# A Helical Minibinder Against a C40 Family Peptidase

A tryptophan at the end of a short helix was the landmark of this site on a C40 family peptidase from Desulfomicrobiaceae. Around it lay an aspartate, hydrophobic side chains, a strand and the target's tail. The effects described here, like the structures behind them, were computed for the binding interface and not measured.

Target sequence: MDRRGVDCSGLVVRIYEDAWALAMPRRAVDQAEVGVAVAPARRRAGDLVFFWDGGPHSGILLDPNRFIHASWSRGVMVSELDAYWWPRLRAVRRVLSDY

Starting binder, 94 residues: SKSLVAQFAEELVEIAEEAIRKRMSFKEVRERLRRVFAEYRRRLKREAKRAKARGNERRYRKVRRELLIIAIIYYYVLGKMGEKYERAARERAR

Here is the predicted structure of the unmutated complex.
Amino acid sequence: MDRRGVDCSGLVVRIYEDAWALAMPRRAVDQAEVGVAVAPARRRAGDLVFFWDGGPHSGILLDPNRFIHASWSRGVMVSELDAYWWPRLRAVRRVLSDY
Amino acid sequence: SKSLVAQFAEELVEIAEEAIRKRMSFKEVRERLRRVFAEYRRRLKREAKRAKARGNERRYRKVRRELLIIAIIYYYVLGKMGEKYERAARERAR
Repeated sequence: MDRRGVDCSGLVVRIYEDAWALAMPRRAVDQAEVGVAVAPARRRAGDLVFFWDGGPHSGILLDPNRFIHASWSRGVMVSELDAYWWPRLRAVRRVLSDY
Repeated sequence: SKSLVAQFAEELVEIAEEAIRKRMSFKEVRERLRRVFAEYRRRLKREAKRAKARGNERRYRKVRRELLIIAIIYYYVLGKMGEKYERAARERAR
């Protein structure tokens, strides 16, 4: 609790826990296996997105085109599934079924 | 009539603006943000419980989406305010 920064998987843990009381694995690679697999074309707000960007990286969709995420070095941000992120996308997971 | 999500977002913006105006410490800002988030989260959780008890599936799902949205807003604003305060602290230390 004394750390002020939040890494990518830590942000995912906090958001899902606070919103839905869902316990999420702490590591991004383990997060990529939770819930049910979703074809990228069927993605929606609330789905977990998992990337390989020089290492495992996770975030949460705000809508089909934008996601919230964080890194240790860069903090919290919202990014688009653009020419950089789209090729790095490895999984979309739906972690809550009734929303 | 504004939604709870819109009201929440407006309160967080007001806190951020007040923090600049009054030169609030980050500790004060963080605590204010946390208290407002806890309040709206409680209100929405009560509504989800009521909707579930009534069998109102559409309202239940809508409230669950609203809970996700306010959590996202909260962590985004908290993160951005934290970055601003860290930058200011580094500049003063130079």

The binder's third helix made most of the contacts. Binder R61 and R64 met the target's tail, with R64 also touching target W20. Binder L67, L68, A71, I72 and Y75 lined the target helix, and Y76, K80 and E83 reached the strand. From the second helix, F37 and R41 met target D18. All mutations were in the binder, and each mutant was compared with the parent sequence, the best design up to that point.

## R65I, Y75A and E83F

Combining R65I, Y75A and E83F was likely a setback for binding. Binder Y75 had rested against target L11, R14, I15 and D18, hydrogen-bonding to the last, whereas alanine reached only I15. Binder F83 lost the glutamate's hydrogen bond to the target V76 backbone, and I65 remained peripheral. Losing the ring was a plausible cost, though not an isolated one.

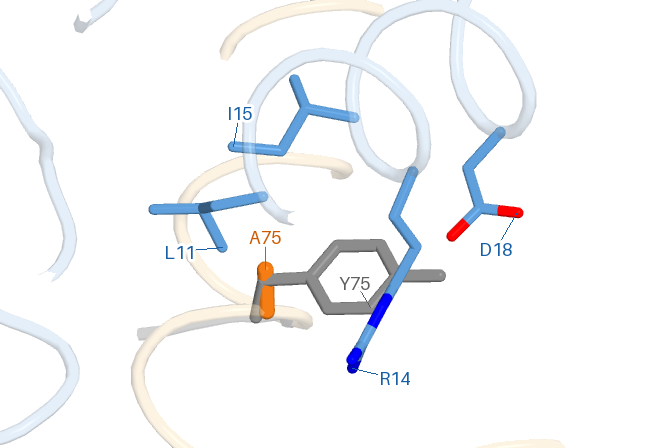
Y75A beside target L11, R14, I15 and D18, with the old side chain gray, the new one orange and target residues blue. Throughout, dashed lines are the polar contacts of just the one model drawn; the text counts only contacts that most of the models share.

## Y60G, R61Y and Y75A

For the Y60G, R61Y and Y75A mutant, expected binding was on par with the parent's. The binder adopted a different pose, with none of the three new residues steadily touching the target. The lost contacts, including binder R61's with target D98 and Y99, did not explain the even result.

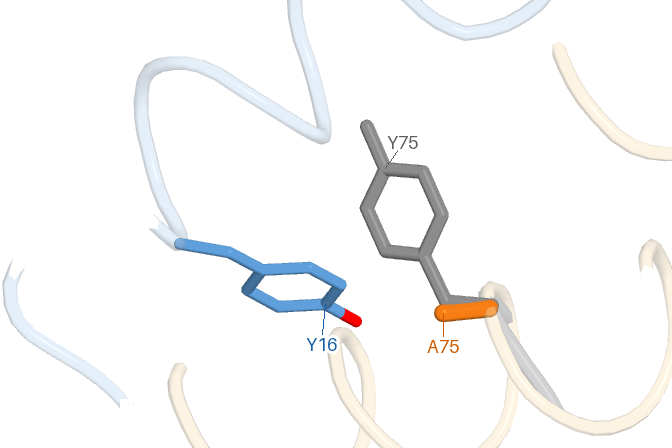
Y75A near target Y16, with the old binder laid onto the new pose.

## R64N, R65D and K80N

R64N, R65D and K80N together worsened predicted binding sharply. Binder N64 kept the backbone hydrogen bond to target W20 but lost the arginine's packing against W20 and L96. Binder D65 made no stable contact, and N80 lost the hydrogen bond to the target V76 backbone. Shorter side chains seemed to have loosened both ends of the interface.

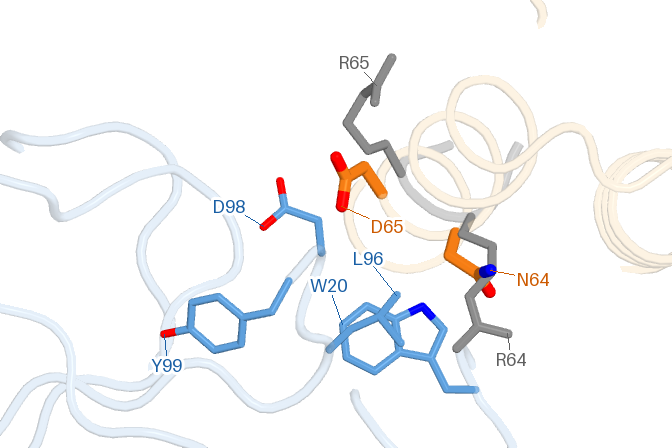
R64N and R65D with target W20, L96, D98 and Y99.

## Y60F, R61E and R64H

The Y60F, R61E and R64H mutant was classed as affinity-reducing in the prediction. Binder H64 still met target W20, and F60 settled against target Y99, but E61 lost the tail. Removing two arginines and adding an acid near target D98 may have been electrostatically unfavorable.

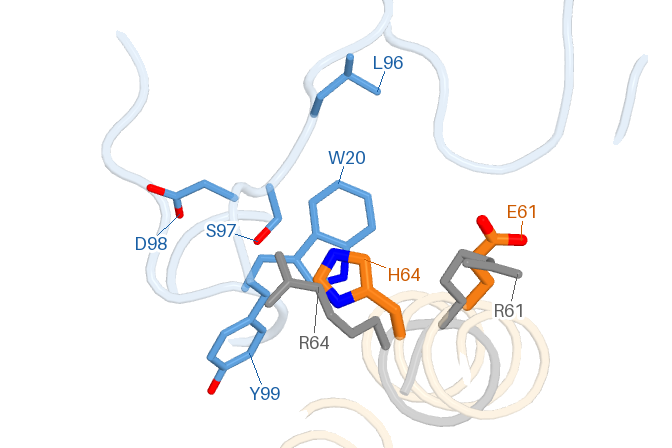
R64H and R61E with target W20, L96, S97, D98 and Y99.

## R64E, Y76E and E83A

R64E with Y76E and E83A was predicted to be a major setback. The pose changed: binder E64 left target W20 for C8, and A83 had no partner. Binder Y76 had covered target I68, M77 and V78, whereas E76 lay against target W20 and I60 and hydrogen-bonded to Q31. A carboxylate probably suited the original hydrophobic patch poorly.

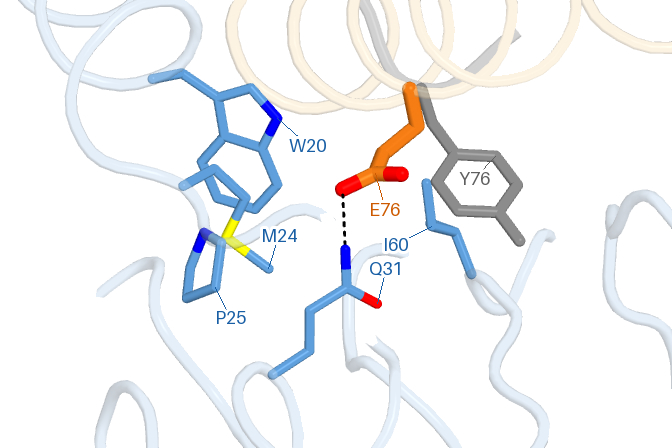
Y76E with target W20, M24, P25, Q31 and I60, the old binder laid onto the new pose.

## E83V

With E83V, binding was expected to be stronger than the parent's. Valine gave up the hydrogen bond to the target V76 backbone and made no lasting contact itself. Elsewhere, binder Y76 gained target V76 and binder Y60 gained target D98, while binder R64 left target L96. The benefit may have been indirect, or come from removing an acid at the interface. This mutant became the parent sequence.

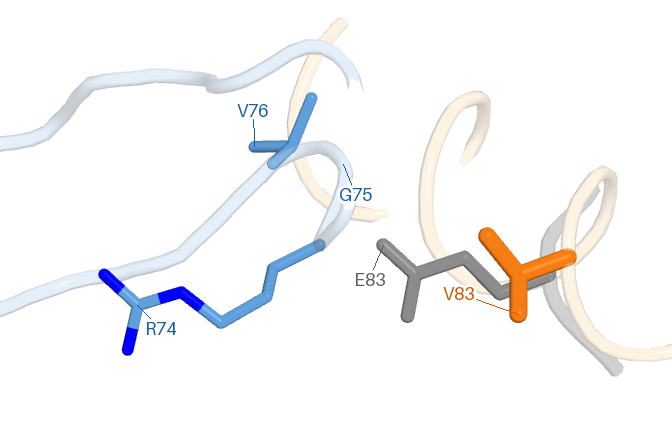
E83V with target R74, G75 and V76.

## L67Y, L68F and A71S

L67Y, L68F and A71S jointly weakened modelled binding. Both binder leucines had touched target A19, with L68 also against Y16 and W20. In a new pose, binder F68 met target V95, L96, S97 and Y99, Y67 grazed Y99, and S71 lost contact. The rings may have been too bulky for the original fit.

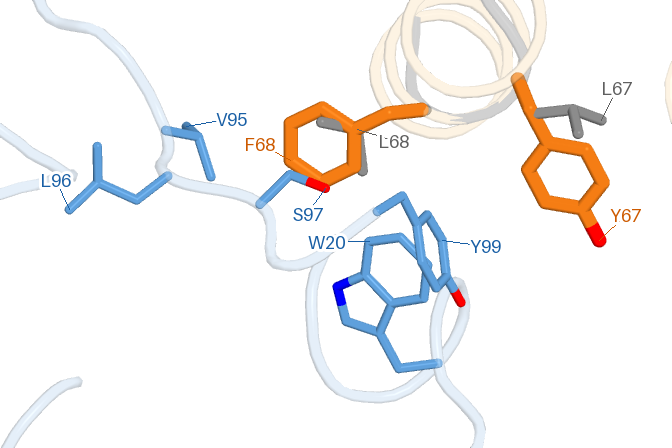
L68F and L67Y with target W20, V95, L96, S97 and Y99, the old binder laid onto the new pose.

## R41Q

The prediction placed R41Q among the affinity-reducing mutations. Glutamine preserved the hydrogen bond to the target D18 backbone but no longer packed against that residue. Binder Y60 also lost target D98, and binder L67 lost target A19. Arginine's length and positive charge presumably suited the aspartate better.

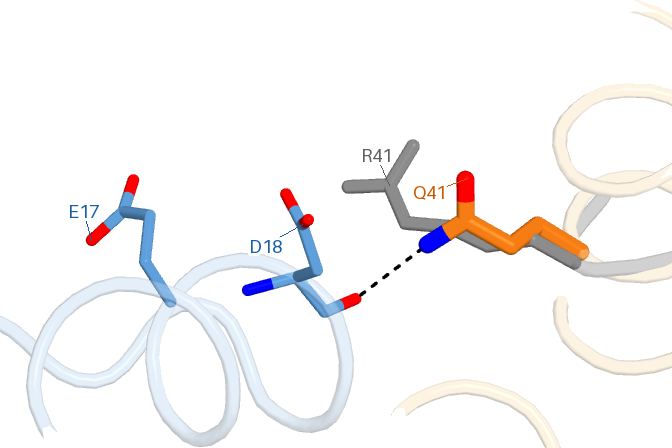
R41Q with target E17 and D18.

## L67T

L67T was likely a wash for binding. Threonine touched target A19 as leucine had, and binder L68 gained target G46. A smaller branched side chain apparently sufficed here, but the parent kept its leucine.

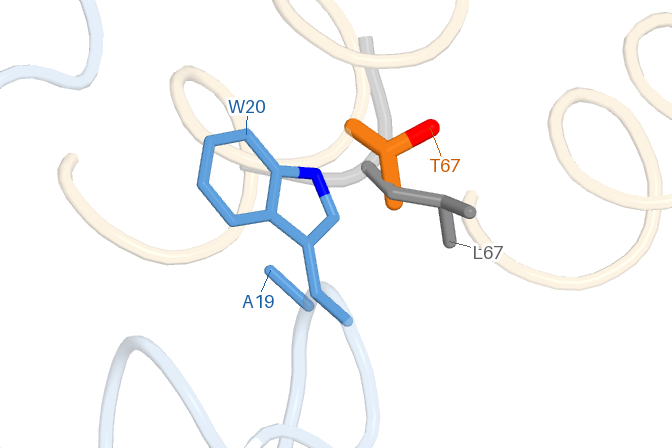
L67T with target A19 and W20.

## F37Y, L67F and L68M

For F37Y, L67F and L68M, expected binding fell below the parent's. Binder F67 retained target A19, but M68 lost it while keeping Y16 and W20, and Y37 only brushed target D18. The pose shifted, costing binder R64 its packing against target W20 and its salt bridge to D98. Altered packing in mid-helix may have unsettled these neighboring contacts.

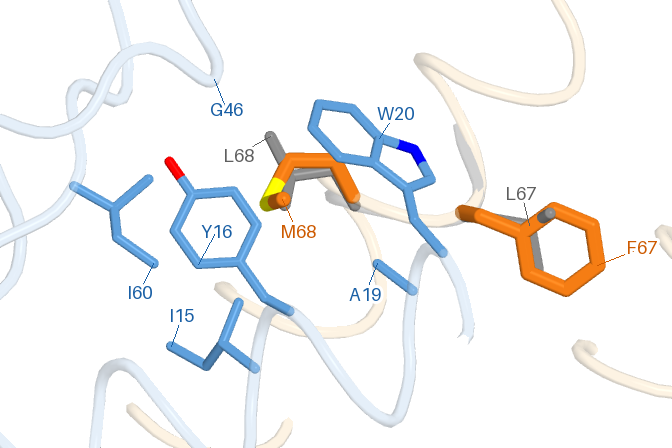
L68M and L67F with target I15, Y16, A19, W20, G46 and I60.

## L67A

L67A greatly worsened predicted binding. Alanine lost target A19 and only skimmed W20. As the pose shifted, binder Y60 lost target D98 and binder Y76 lost target V76. Since threonine had been tolerated, the position seemed to need more bulk than a methyl group to seat the helix.

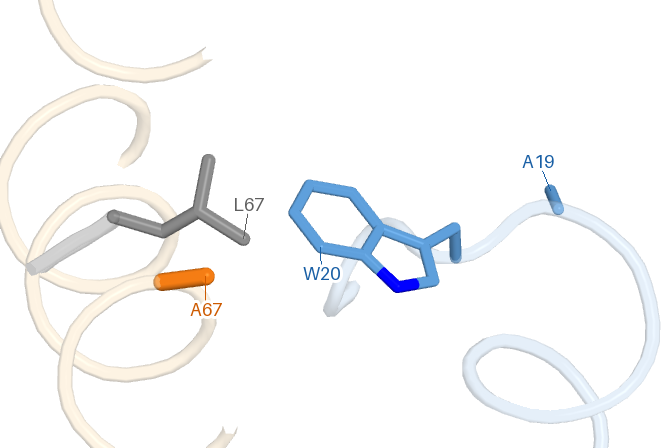
L67A with target A19 and W20.

## R61S, L67F and Y75F

The R61S, L67F and Y75F mutant was computed to reduce affinity. In a different pose, none of the three residues held a target contact. Binder R61 had hydrogen-bonded to the target S97 backbone and touched D98 and Y99, although it sat near the like charge of target R44. Binder F75 lacked the hydroxyl that had bonded to target D18, but no single cause could be assigned.

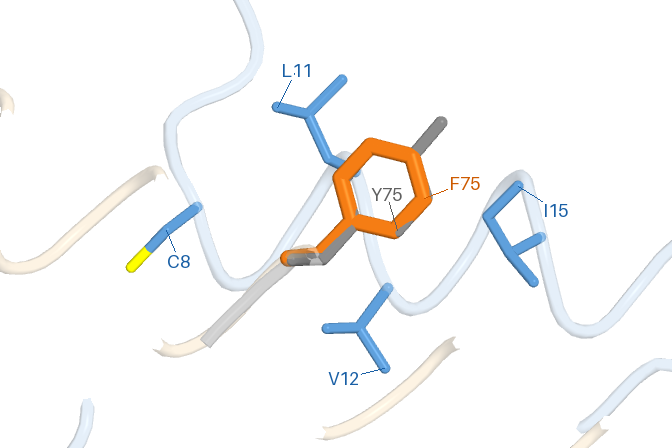
Y75F with target C8, L11, V12 and I15, the old binder laid onto the new pose.

## K80N

K80N alone was a severe setback in the prediction. Lysine had hydrogen-bonded to the target V76 backbone, which asparagine hardly reached. Binder Y76 also lost target V76, and binder Y60 lost target D98. A long hydrogen-bond donor seemed to be needed, and this mutation could have accounted for much of the earlier loss with R64N and R65D.

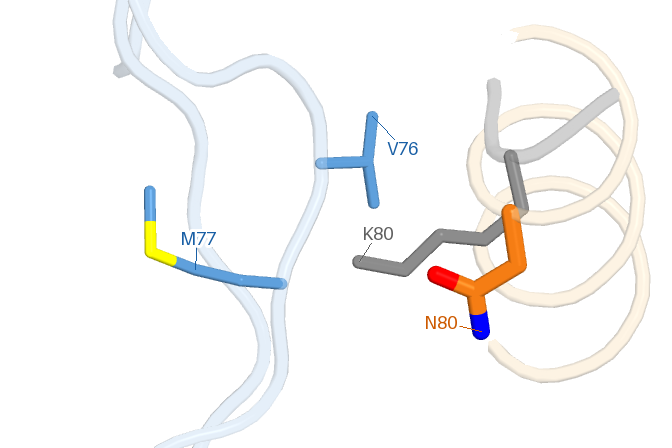
K80N with target V76 and M77.

## R61H, Y75M and K80A

With R61H, Y75M and K80A, binding was expected to be weaker than the parent's. The binder took another pose, where H61 lost the target's tail, M75 just reached target D18 and A80 grazed target A70. The hydrogen bonds from all three positions were gone, which plausibly freed the helix to move.

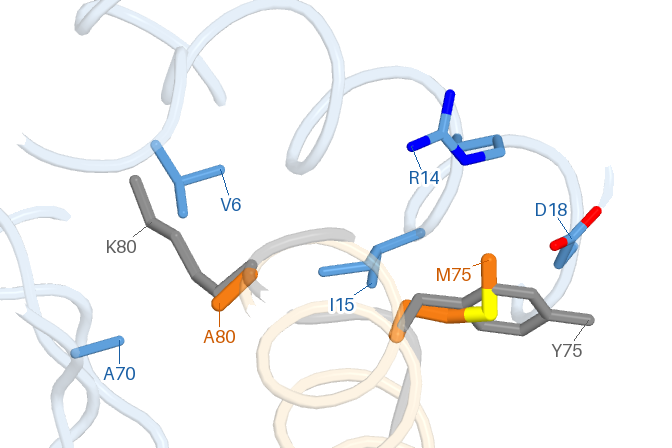
Y75M and K80A with target V6, R14, I15, D18 and A70, the old binder laid onto the new pose.

## L67N, L68V and Y75R

L67N, L68V and Y75R together impaired modelled binding. The pose again differed: binder N67 had no steady partner, V68 moved to target C8 and L96, and R75 lightly touched target S9. Arginine did not pair with target D18, and the reduced hydrophobic surface probably matched the target helix less well.

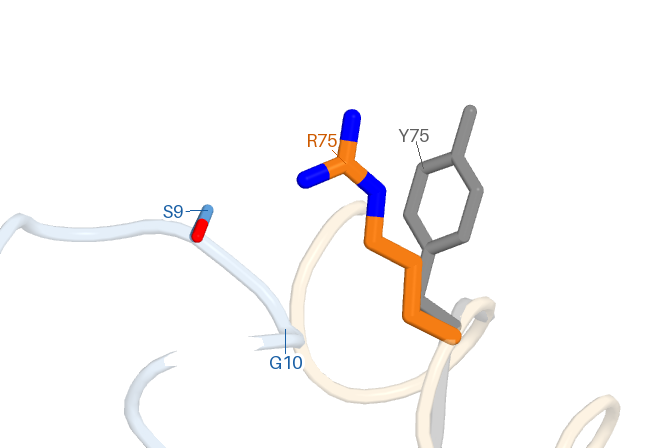
Y75R with target S9 and G10, the old binder laid onto the new pose.

## Y75H, K80R and V83F

The prediction classed Y75H, K80R and V83F together as affinity-enhancing. Binder H75 kept tyrosine's contacts with target L11, R14 and I15 and its hydrogen bond to D18. Binder R80 preserved the bond to the target V76 backbone, while F83 lay against target S73 and R74, which valine had not reached. Binder R64, A71 and Y76 gained target Y99, D18 and I68, respectively, though binder L68 lost target Y16 and binder Y76 lost target V76.

Adding an aromatic contact while keeping both hydrogen bonds may explain the gain, but no mutation was isolated, and F83 had found no partner in the first mutant. All three were carried into the parent sequence.

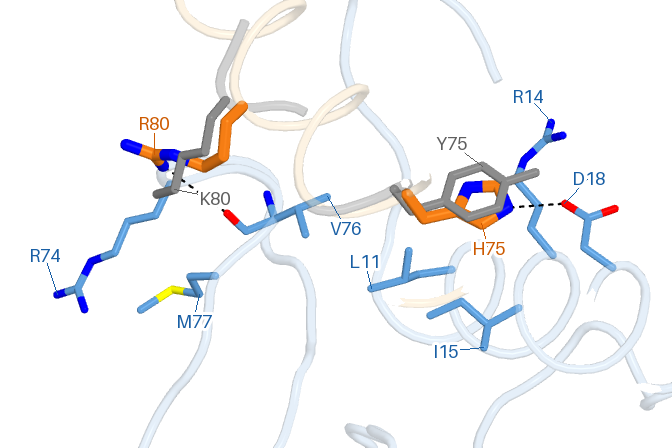
Y75H and K80R with target L11, R14, I15, D18, R74, V76 and M77.

## R94Q

R94Q was likely a wash for binding. At the binder's C-terminus, neither arginine nor glutamine made steady contact with the target, and the mutation was not retained.

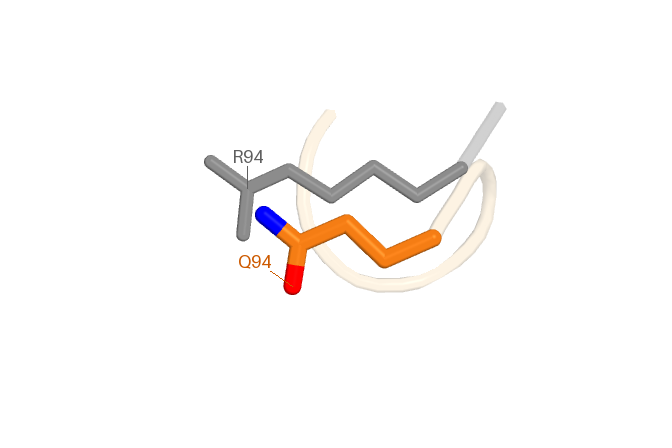
R94Q, with no target residue close enough to be drawn.

## Y76L

For Y76L, expected binding was about equal to the parent's. Leucine kept target M77 and V78 and exchanged target I68 for V76. The patch seemed to accept either an aliphatic or an aromatic side chain, and the parent kept its tyrosine.

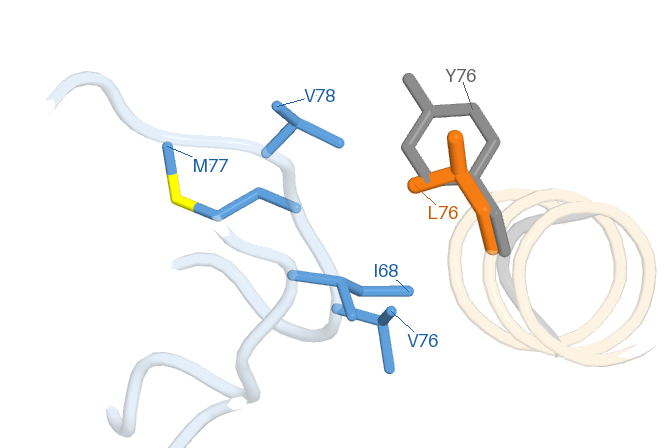
Y76L with target I68, V76, M77 and V78.

## The resulting design

The best design differed from the start by Y75H, K80R and E83F, the last reached by way of valine. Its predicted binding was far better than the starting design's, with a confidently modelled interface.

Final binder: SKSLVAQFAEELVEIAEEAIRKRMSFKEVRERLRRVFAEYRRRLKREAKRAKARGNERRYRKVRRELLIIAIIYHYVLGRMGFKYERAARERAR

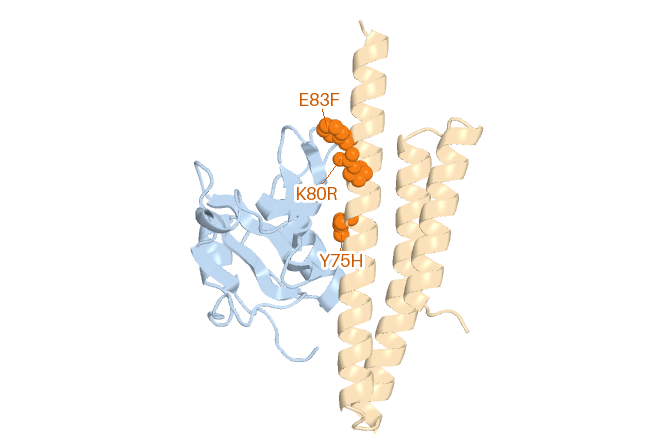
The final complex, with the target pale blue, the binder pale orange and side chains that differ from the start as orange spheres.

## What the target wanted from a binder

Single mutants gave the clearest guidance. The predictions favored a long, basic donor at binder position 80 for the target V76 backbone, arginine at 41 beside target D18, and leucine or threonine at 67 against target A19. Binder position 76 accepted tyrosine or leucine over target M77 and V78. At 83, valine was preferred to glutamate, and phenylalanine reached target S73 and R74 in the best combination.

Less directly, the predictions favored a hydrogen-bonding ring, histidine or tyrosine, at binder position 75 beside target L11, R14, I15 and D18. They also supported keeping binder L68 against target A19 and W20, and binder R61 and R64 along the target's tail. Binder I72 covered target I15, L62 and I68 but was never varied.

The clearest things to avoid were asparagine at binder position 80, alanine at 67 and glutamine at 41. Acids at 61, 64, 65 or 76 and aromatic rings at 67 or 68 appeared only in combinations predicted to bind less well, so their individual costs remained uncertain.